Biochemist: What surface does this 64-residue minibinder cover on cyclic pyranopterin monophosphate synthase from Helicobacter pylori?

Target sequence: MPLTHLNEENQPKMVDIGDKETTERIALASGRISMNKEAYDAIINHGVKKGPVLQTAIIAGIMGAKKTSELIPMCHPIMLNGVDIDILEEKETHSFKLYARVKTQAKTGVEMEALMSVSIGLLTIYDMVKAIDKSMTISGVMLEHKSGGKSGDYNAKK

Starting binder: GMVFDSVEAAENFLEWLKGLAEEYRDRFDEMDKELLADIMEELRQEIEEAKRNGRSRVIVRPIF

Co-folded model of the target and the binder:
């Protein structure tokens, strides 16, 4: 039987890592923090000593999105084109629901960046008001929507 | 986005954020410092526009 040969250059062939298409990738994640009435009212009435809670949570969430690859070992660094966080006040349950929309131009999606953004935002709210309520619950951290991948869009069931 | 119900609230937040950035300068990496600077500049611009137009509400919705 003839030998199996490498070519005359005797070197491994380059795998073309550039054949994935760079596209606009968008992901939306959400999550909730629930607390007692005293903590909720303190946030709404700007009575938290550490500073402005919701605005600080937005900044922290943006920082979290940008640093996802530093913390999630299998995530590659991605340049983000936008991180937009909105907060819904849920007075009846003394809760805040955060939505993080992340977008980029990349060969991979940004769902982990959106999830990280929401998670860090929620943790920031927790940290800033934990002196008032030590039993707060973070819940429902989930992907709502993603688009721009070759496998099509994802939308969470409602 | 960040929503402030008055120019005064937005101005107070801008001053608080400047203080935070300075106090914790050695703890923020360069990416954080750039983000904070961008947010402070957008906030400054939105405050000035609200004053110029006689509006009380300030909204900062950066598209990064």
């Amino acid at each position: 039987m003839p030998l199996t040969h490498l070519n005359e250059e005797n070197q491994p062939k380059m795998v073309d890592i550039g054949d994935k298409e760079t596209t606009e990738r968008i992901a939306l994640a959400s999550g909730r923090i629930s607390m007692n009435k005293e903590a909720y009212d303190a946030i709404i009435n700007h009575g938290v000593k550490k500073g402005p809670v919701l605005q600080t949570a937005i900044i922290a969430g943006i920082m979290g999105a940008k640093k996802t690859s530093e913390l999630i070992p299998m995530c590659h660094p991605i340049m983000l084109n936008g991180v937009d966080i909105d907060i819904l006040e849920e007075k009846e349950t003394h809760s805040f629901k955060l939505y993080a929309r992340v977008k980029t131009q990349a060969k991979t999606g940004v769902e982990m960046e959106a999830l990280m953004s929401v998670s860090i935002g929620l943790l920031t709210i927790y940290d800033m008001v934990k002196a008032i309520d030590k039993s707060m619950t973070i819940s429902g951290v989930m992907l709502e929507h993603k688009s721009g991948g070759k496998s099509g869009d994802y939308n969470a069931k409602k | 986005g960040m929503v402030f119900d008055s120019v005064e609230a937005a101005e107070n937040f801008l001053e608080w954020l400047k203080g935070l950035a300075e106090e914790y300068r050695d703890r923020f990496d360069e990416m954080d410092k750039e983000l904070l600077a961008d947010i402070m500049e957008e906030l400054r611009q939105e405050i000035e526009e609200a004053k110029r137009n006689g509006r009380s509400r300030v909204i900062v919705r950066p598209i990064f």

Structural biologist: Mainly a target helix with an oily stripe of Ile59, Ile62 and Met63, flanked by Pro52 and Gln55 at one end and Lys66 and Lys67 at the other. A neighbouring strand carries Asp84 and Asp86. Every structure and binding outcome here is computed rather than measured.

Biochemist: What's the likely effect of changing the binder's Asp32 to Gly, Leu35 to Met, Leu36 to Ala and Phe64 to Leu?

Structural biologist: Likely a large loss in binding. In the parent, our best design so far, these residues cover the target's Ile62 and Met63, and Asp32 pairs with its Lys67. Glycine and alanine would strip away charge and bulk, but the mutant has no reliable pose to confirm that.

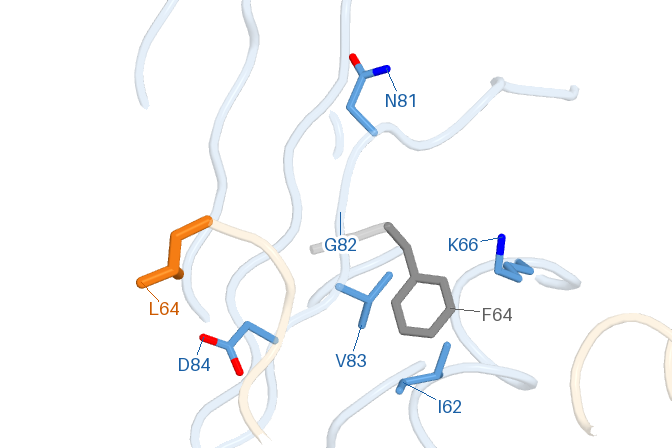
Phe64 to Leu on the parent's pose near Ile62 and Gly82, with the old side chain gray, the new orange and target residues blue. Dashes in these pictures mark polar contacts in a single prediction; the description keeps to bonds found in a majority of the models.

Biochemist: How do Asp32 to Thr, Leu35 to Gln, Ile39 to Leu and Phe64 to Tyr alter the interaction?

Structural biologist: The predicted interaction is greatly diminished, and the binder's placement is uncertain. Threonine cannot form the salt bridge to the target's Lys67, and glutamine would put a polar group against Ile62 and Met63. Either could contribute.

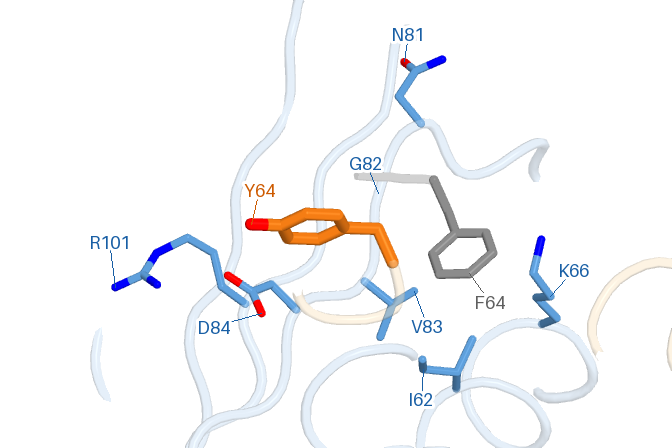
Phe64 to Tyr on the parent's pose, near the target's Ile62 and Gly82.

Biochemist: Could Asp29 to Tyr, Asp32 to Val, Arg61 to Ser and Phe64 to Asn give a tighter hold?

Structural biologist: No, a much looser hold is predicted. No dependable complex emerges, perhaps because every salt bridge goes at once: both binder aspartates paired with the target's Lys67, and Arg61 with its Asp84 and Asp86.

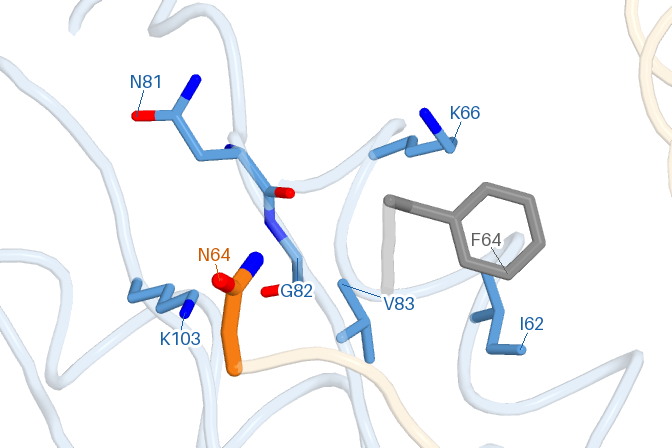
Phe64 to Asn on the parent's pose, near the target's Ile62 and Gly82.

Biochemist: Can you tell me whether Trp16 to Tyr, Ala21 to Ile, Asp32 to Glu and Leu43 to Ile damage the interface?

Structural biologist: No, they likely benefit binding, and this mutant becomes the parent. On the binder's first helix, Tyr16 still lies against the target's Gly51 and Pro52, while adding hydrogen bonds to Thr56 and the Lys50 backbone. On the second helix, the longer Glu32 keeps the salt bridge and also packs against the target's Lys67. Positions 21 and 43 make no lasting contact, though no single replacement can be credited.

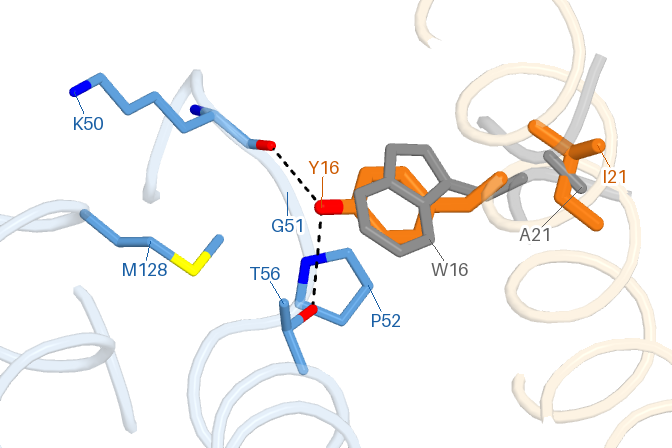
Trp16 to Tyr and Ala21 to Ile, with the target's Lys50, Gly51, Pro52 and Thr56.

Biochemist: What should we expect from Phe13 to Tyr with Arg61 to Glu?

Structural biologist: Likely a loss in binding. Tyr13 keeps the ring's contacts and adds hydrogen bonds to the target's Thr56. But Glu61 gives up the salt bridges to the target's Asp84 and Asp86, and acid facing acid plausibly outweighs that gain.

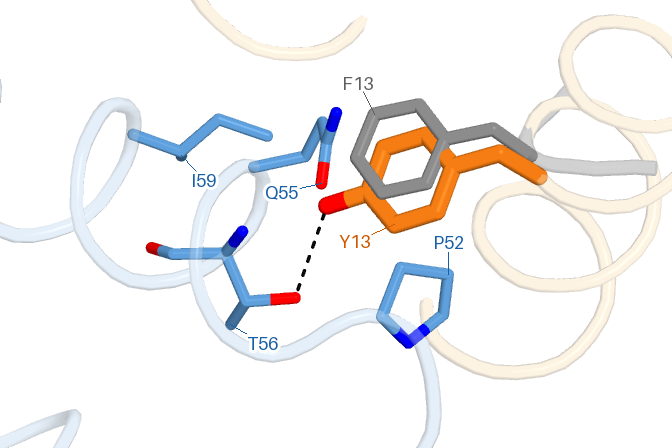
Phe13 to Tyr beside the target's Pro52, Gln55, Thr56 and Ile59.

Biochemist: State how Glu32 to Tyr, Ile39 to Met, Ile63 to Glu and Phe64 to Glu alter the interaction.

Structural biologist: It is sharply diminished in the prediction, with no trustworthy pose. Tyr32 cannot keep the charge pairing with the target's Lys67, and two new acids in the binder's tail may sit badly near the acidic target strand.

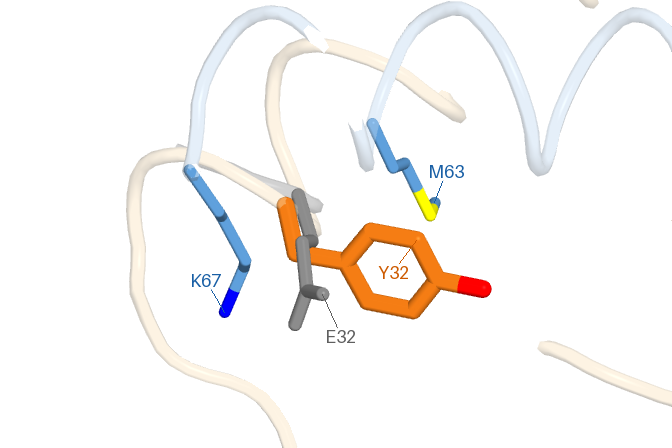
Glu32 to Tyr on the parent's pose, by the target's Met63 and Lys67.

Biochemist: Could Phe13 to Tyr, Leu17 to Met, Glu32 to Phe and Arg61 to Gly tighten the hold?

Structural biologist: No, expect a far looser hold. The binder finds no convincing position, so I can only infer that losing Glu32's pairing with the target's Lys67, and Arg61's with its aspartates, is costly.

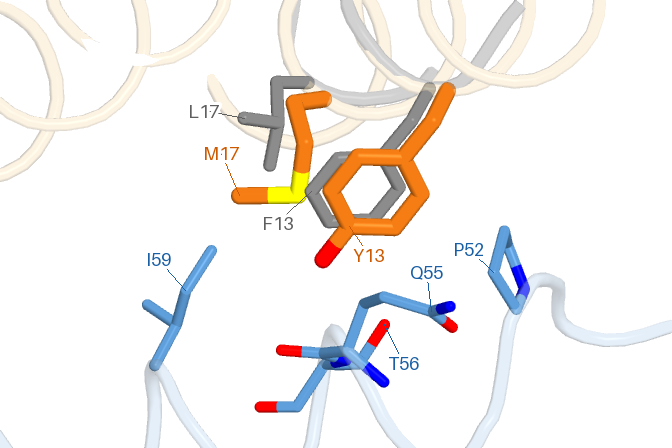
Phe13 to Tyr and Leu17 to Met on the parent's pose, near the target's Gln55 and Ile59.

Biochemist: Do Val3 to Lys and Glu48 to Ala damage the interface?

Structural biologist: No, binding likely benefits, and both carry forward into the new parent. The contacts don't explain why. Position 3, on the binder's first strand, keeps its backbone hydrogen bond to the target's Gln55, and position 48 stays out of the interface.

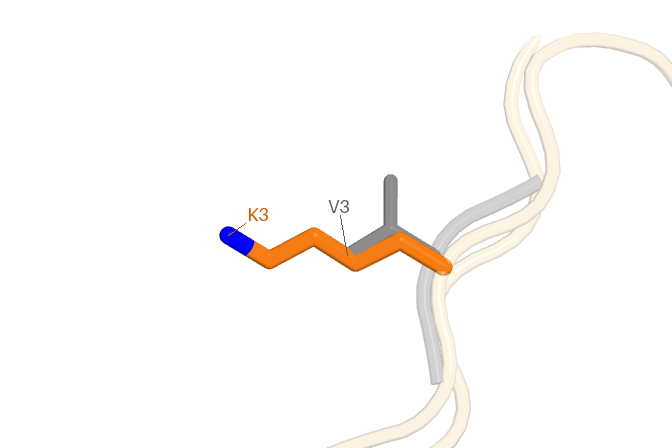
Val3 to Lys, with no target residue close enough to draw.

Biochemist: What's the likely effect of Phe28 to Ile and Pro62 to Tyr?

Structural biologist: A predicted loss in binding. Ile28 loses a glancing contact with the target's Met63, while Tyr62 gains packing against its Ile62. Those changes hardly account for the loss; perhaps the proline helps shape the binder's tail.

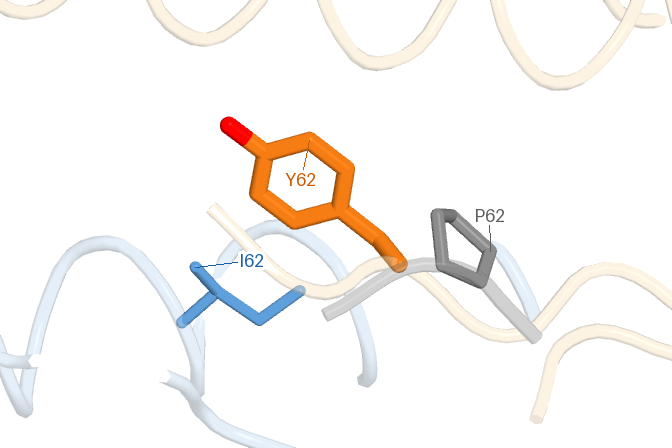
Pro62 to Tyr beside the target's Ile62.

Biochemist: How do Phe13 to Leu, Leu17 to Glu, Phe28 to Tyr and Glu32 to Asp change the interaction?

Structural biologist: The modelled interaction is diminished. Leu13 no longer reaches the target's Ile59, and Glu17 sets a charge against that same hydrophobic residue. Asp32 keeps the salt bridge to the target's Lys67 but loses the packing there. Tyr28's fuller contact with Met63 apparently cannot compensate.

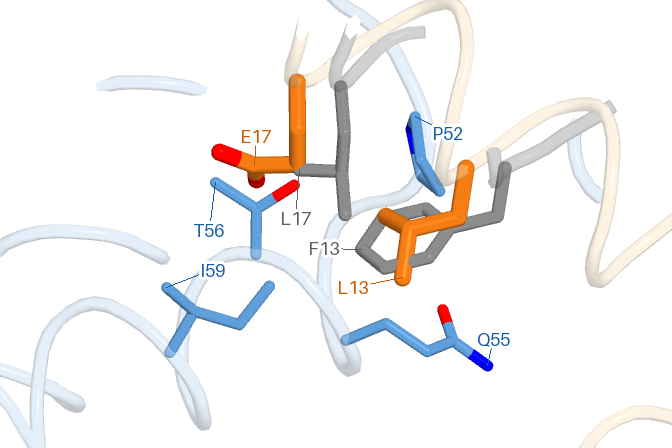
Phe13 to Leu and Leu17 to Glu, near the target's Pro52, Gln55 and Ile59.

Biochemist: Could Phe13 to Tyr with Leu35 to Ser give a tighter hold?

Structural biologist: No, the computed hold is much looser. Ser35 hydrogen-bonds to the target's Lys66 but abandons Ile62 and Met63, probably a poor trade for leucine's hydrophobic cover. Tyr13 again bonds to the target's Thr56, while the binder's Tyr16 loses its own bond there.

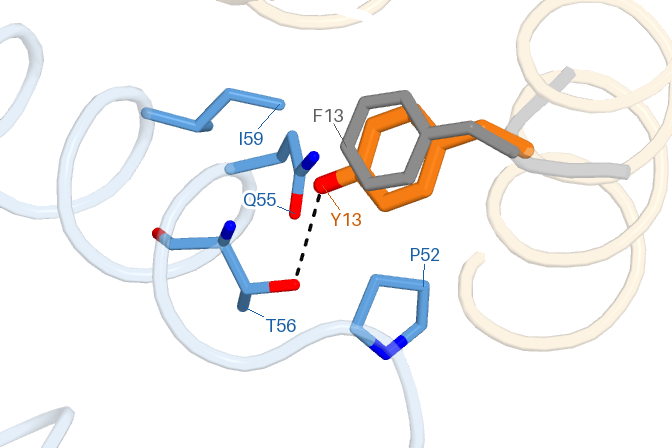
Phe13 to Tyr among the target's Pro52, Gln55, Thr56 and Ile59.

Biochemist: Would Tyr16 to Gly and Phe64 to Gln damage the interface?

Structural biologist: Yes, binding likely suffers badly. Both positions lose their hold. Glycine has nothing to lay on the target's Gly51 and Pro52, and may also loosen the binder's helix. Gln64 gives up the target's Ile62, along with hydrogen bonds to Lys66 and Val83.

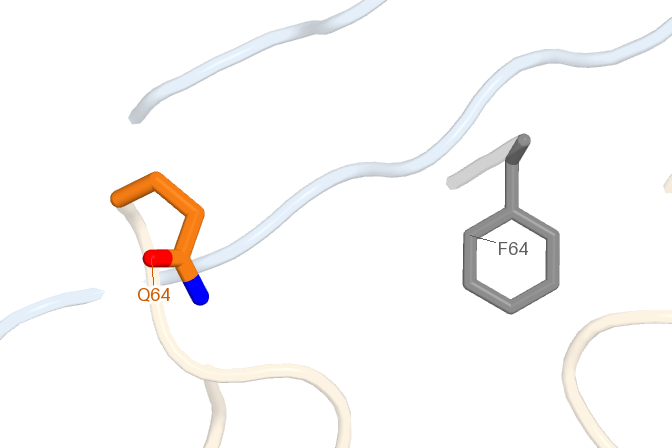
Phe64 to Gln with the parent laid onto the mutant's pose, and no target residue close enough to draw.

Biochemist: What's the likely effect of Lys3 to Tyr and Phe64 to Trp?

Structural biologist: Likely no real change, so the parent stays. Position 3 bonds to the target's Gln55 through its backbone, which may explain its tolerance. Trp64 keeps the contacts with the target's Ile62 and Val83 but drops the bond to Lys66.

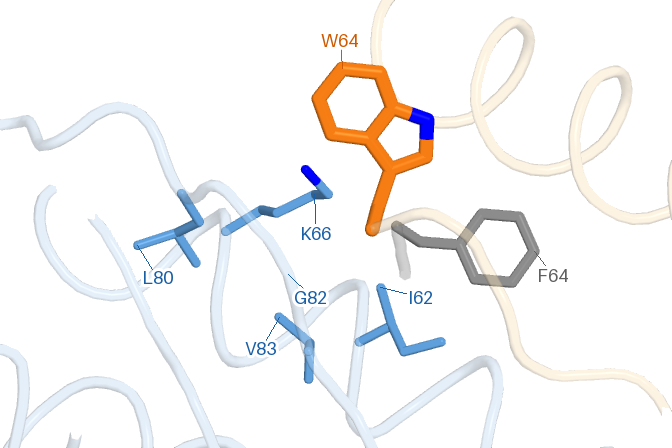
Phe64 to Trp near the target's Ile62, Lys66 and Val83.

Biochemist: State how Phe4 to Arg and Asp29 to His alter the interaction.

Structural biologist: It is predicted to be greatly diminished, and the pose is unresolved. Phe4 rested against the target's Gln55 and may also support the binder's fold. His29 would ease repulsion from the target's Glu70, but at the price of the salt bridge to Lys67.

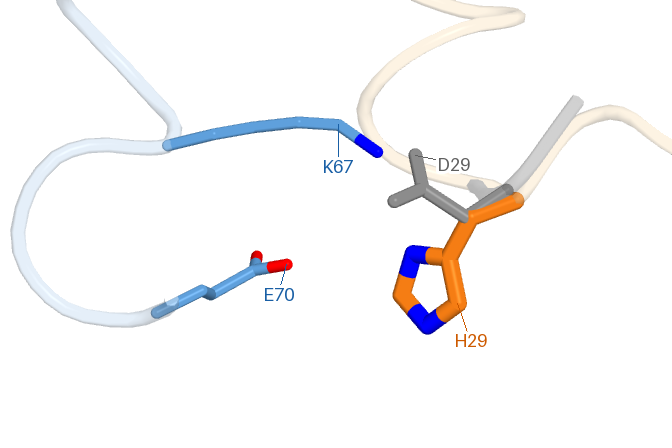
Asp29 to His on the parent's pose, by the target's Lys67 and Glu70.

Biochemist: Could Ala9 to Phe and Phe64 to Val tighten the hold?

Structural biologist: Yes, a tighter hold is predicted, making this mutant the parent. Ala9 made no steady contact, whereas Phe9 reaches from the first helix to the target's His46, Pro52 and Gln55. Val64 retains the target's Ile62 and the backbone bond to Lys66. The added ring plausibly drives the gain, though it isn't tested alone, and the gain comes despite Tyr16 losing its bond to the target's Thr56.

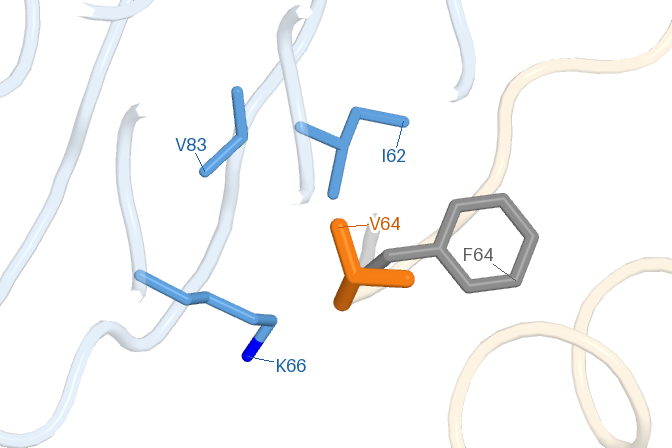
Phe64 to Val near the target's Ile62, Lys66 and Val83.

Biochemist: Can you tell me whether Phe4 to Gln and Asp5 to Glu harm the interface?

Structural biologist: Yes, binding likely suffers. Glu5 gains a hydrogen bond to the target's His46, but Gln4 lets go of Gln55. The binder's opening residues also rearrange, trading backbone bonds to the target's Ile85 and Gln55 for contacts further along its strand. Phe4 may hold that segment in place.

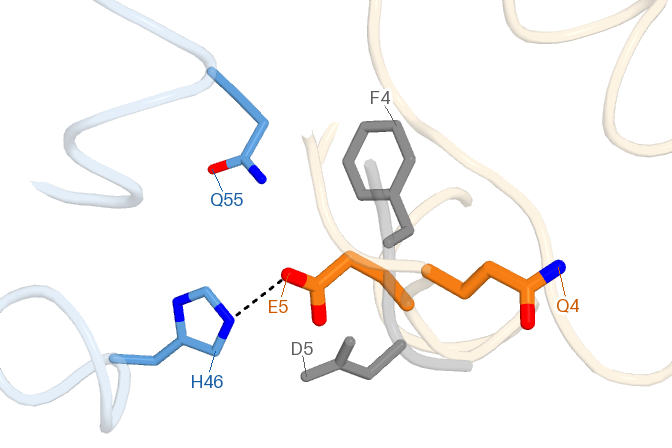
Phe4 to Gln and Asp5 to Glu, with the target's His46 and Gln55.

Biochemist: What's the likely effect of Leu36 to Gln and Val64 to Gly?

Structural biologist: Likely a large loss in binding. Leu36 spanned the target's Ile59 and Met63, while polar Gln36 only grazes Met63. Gly64 keeps the backbone bond to the target's Lys66 but leaves Ile62. Both replacements uncover the oily stripe, the probable cause.

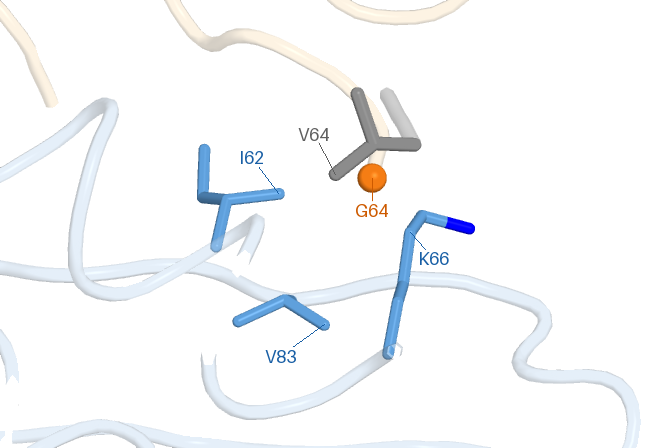
Val64 to Gly near the target's Ile62, Lys66 and Val83.

Biochemist: How do Phe13 to Leu and Met31 to Thr alter the interaction?

Structural biologist: The predicted interaction is much diminished. Leu13 again falls short of the target's Ile59, and the shorter Thr31 loses methionine's packing along Lys66 and Lys67. The binder's Tyr16 also slips from the target's Lys50 and Gly51, suggesting the first helix shifts.

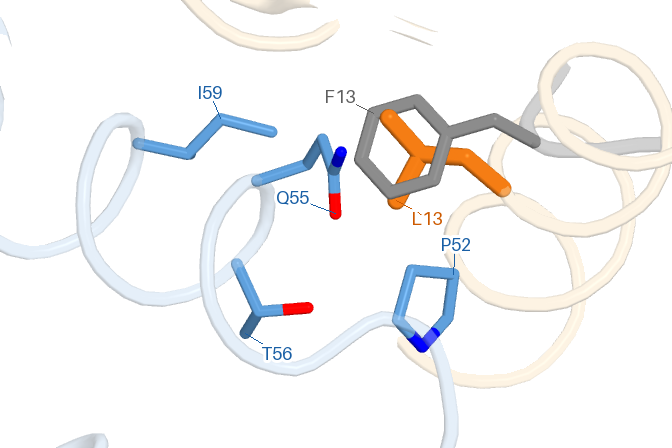
Phe13 to Leu near the target's Pro52, Gln55 and Ile59.

Biochemist: Which design comes out best overall?

Structural biologist: The one combining Val3 to Lys, Ala9 to Phe, Trp16 to Tyr, Ala21 to Ile, Asp32 to Glu, Leu43 to Ile, Glu48 to Ala and Phe64 to Val. It has a confidently modelled interface and is predicted to bind far better than the starting design.

Final binder: GMKFDSVEFAENFLEYLKGLIEEYRDRFDEMEKELLADIMEEIRQEIAEAKRNGRSRVIVRPIV

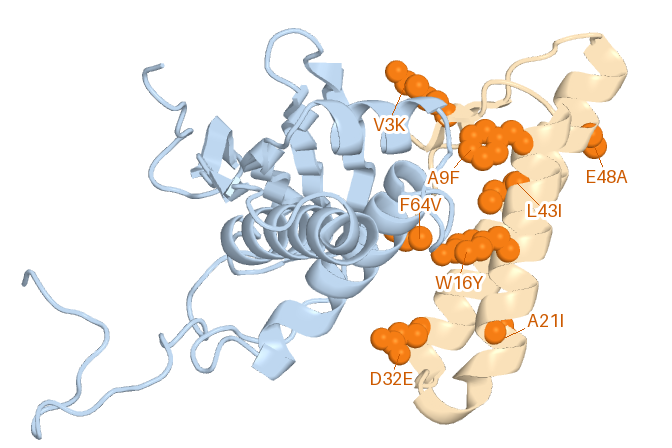
The whole final complex, with the target pale blue, the binder pale orange and side chains that differ from the start as orange spheres.

Biochemist: So what does this target want from a binder?

Structural biologist: The predictions favor hydrophobic cover over the target's Ile59, Ile62 and Met63, supplied by the binder's Leu17, Leu35, Leu36 and Ile39, with valine or an aromatic residue at 64. Around the target's Pro52 and Gln55, they favor rings at binder positions 4, 9, 13 and 16, with Tyr16 also offering a hydrogen bond.

At the edges, they favor binder acids at 29 and 32 for the target's Lys67, Met31 along its lysines, and Arg61 for its Asp84 and Asp86. Since replacements come in groups, these preferences are inferences. They suggest avoiding small or polar residues on the oily stripe, removing or reversing the paired charges, and trading hydrophobic packing for an extra hydrogen bond.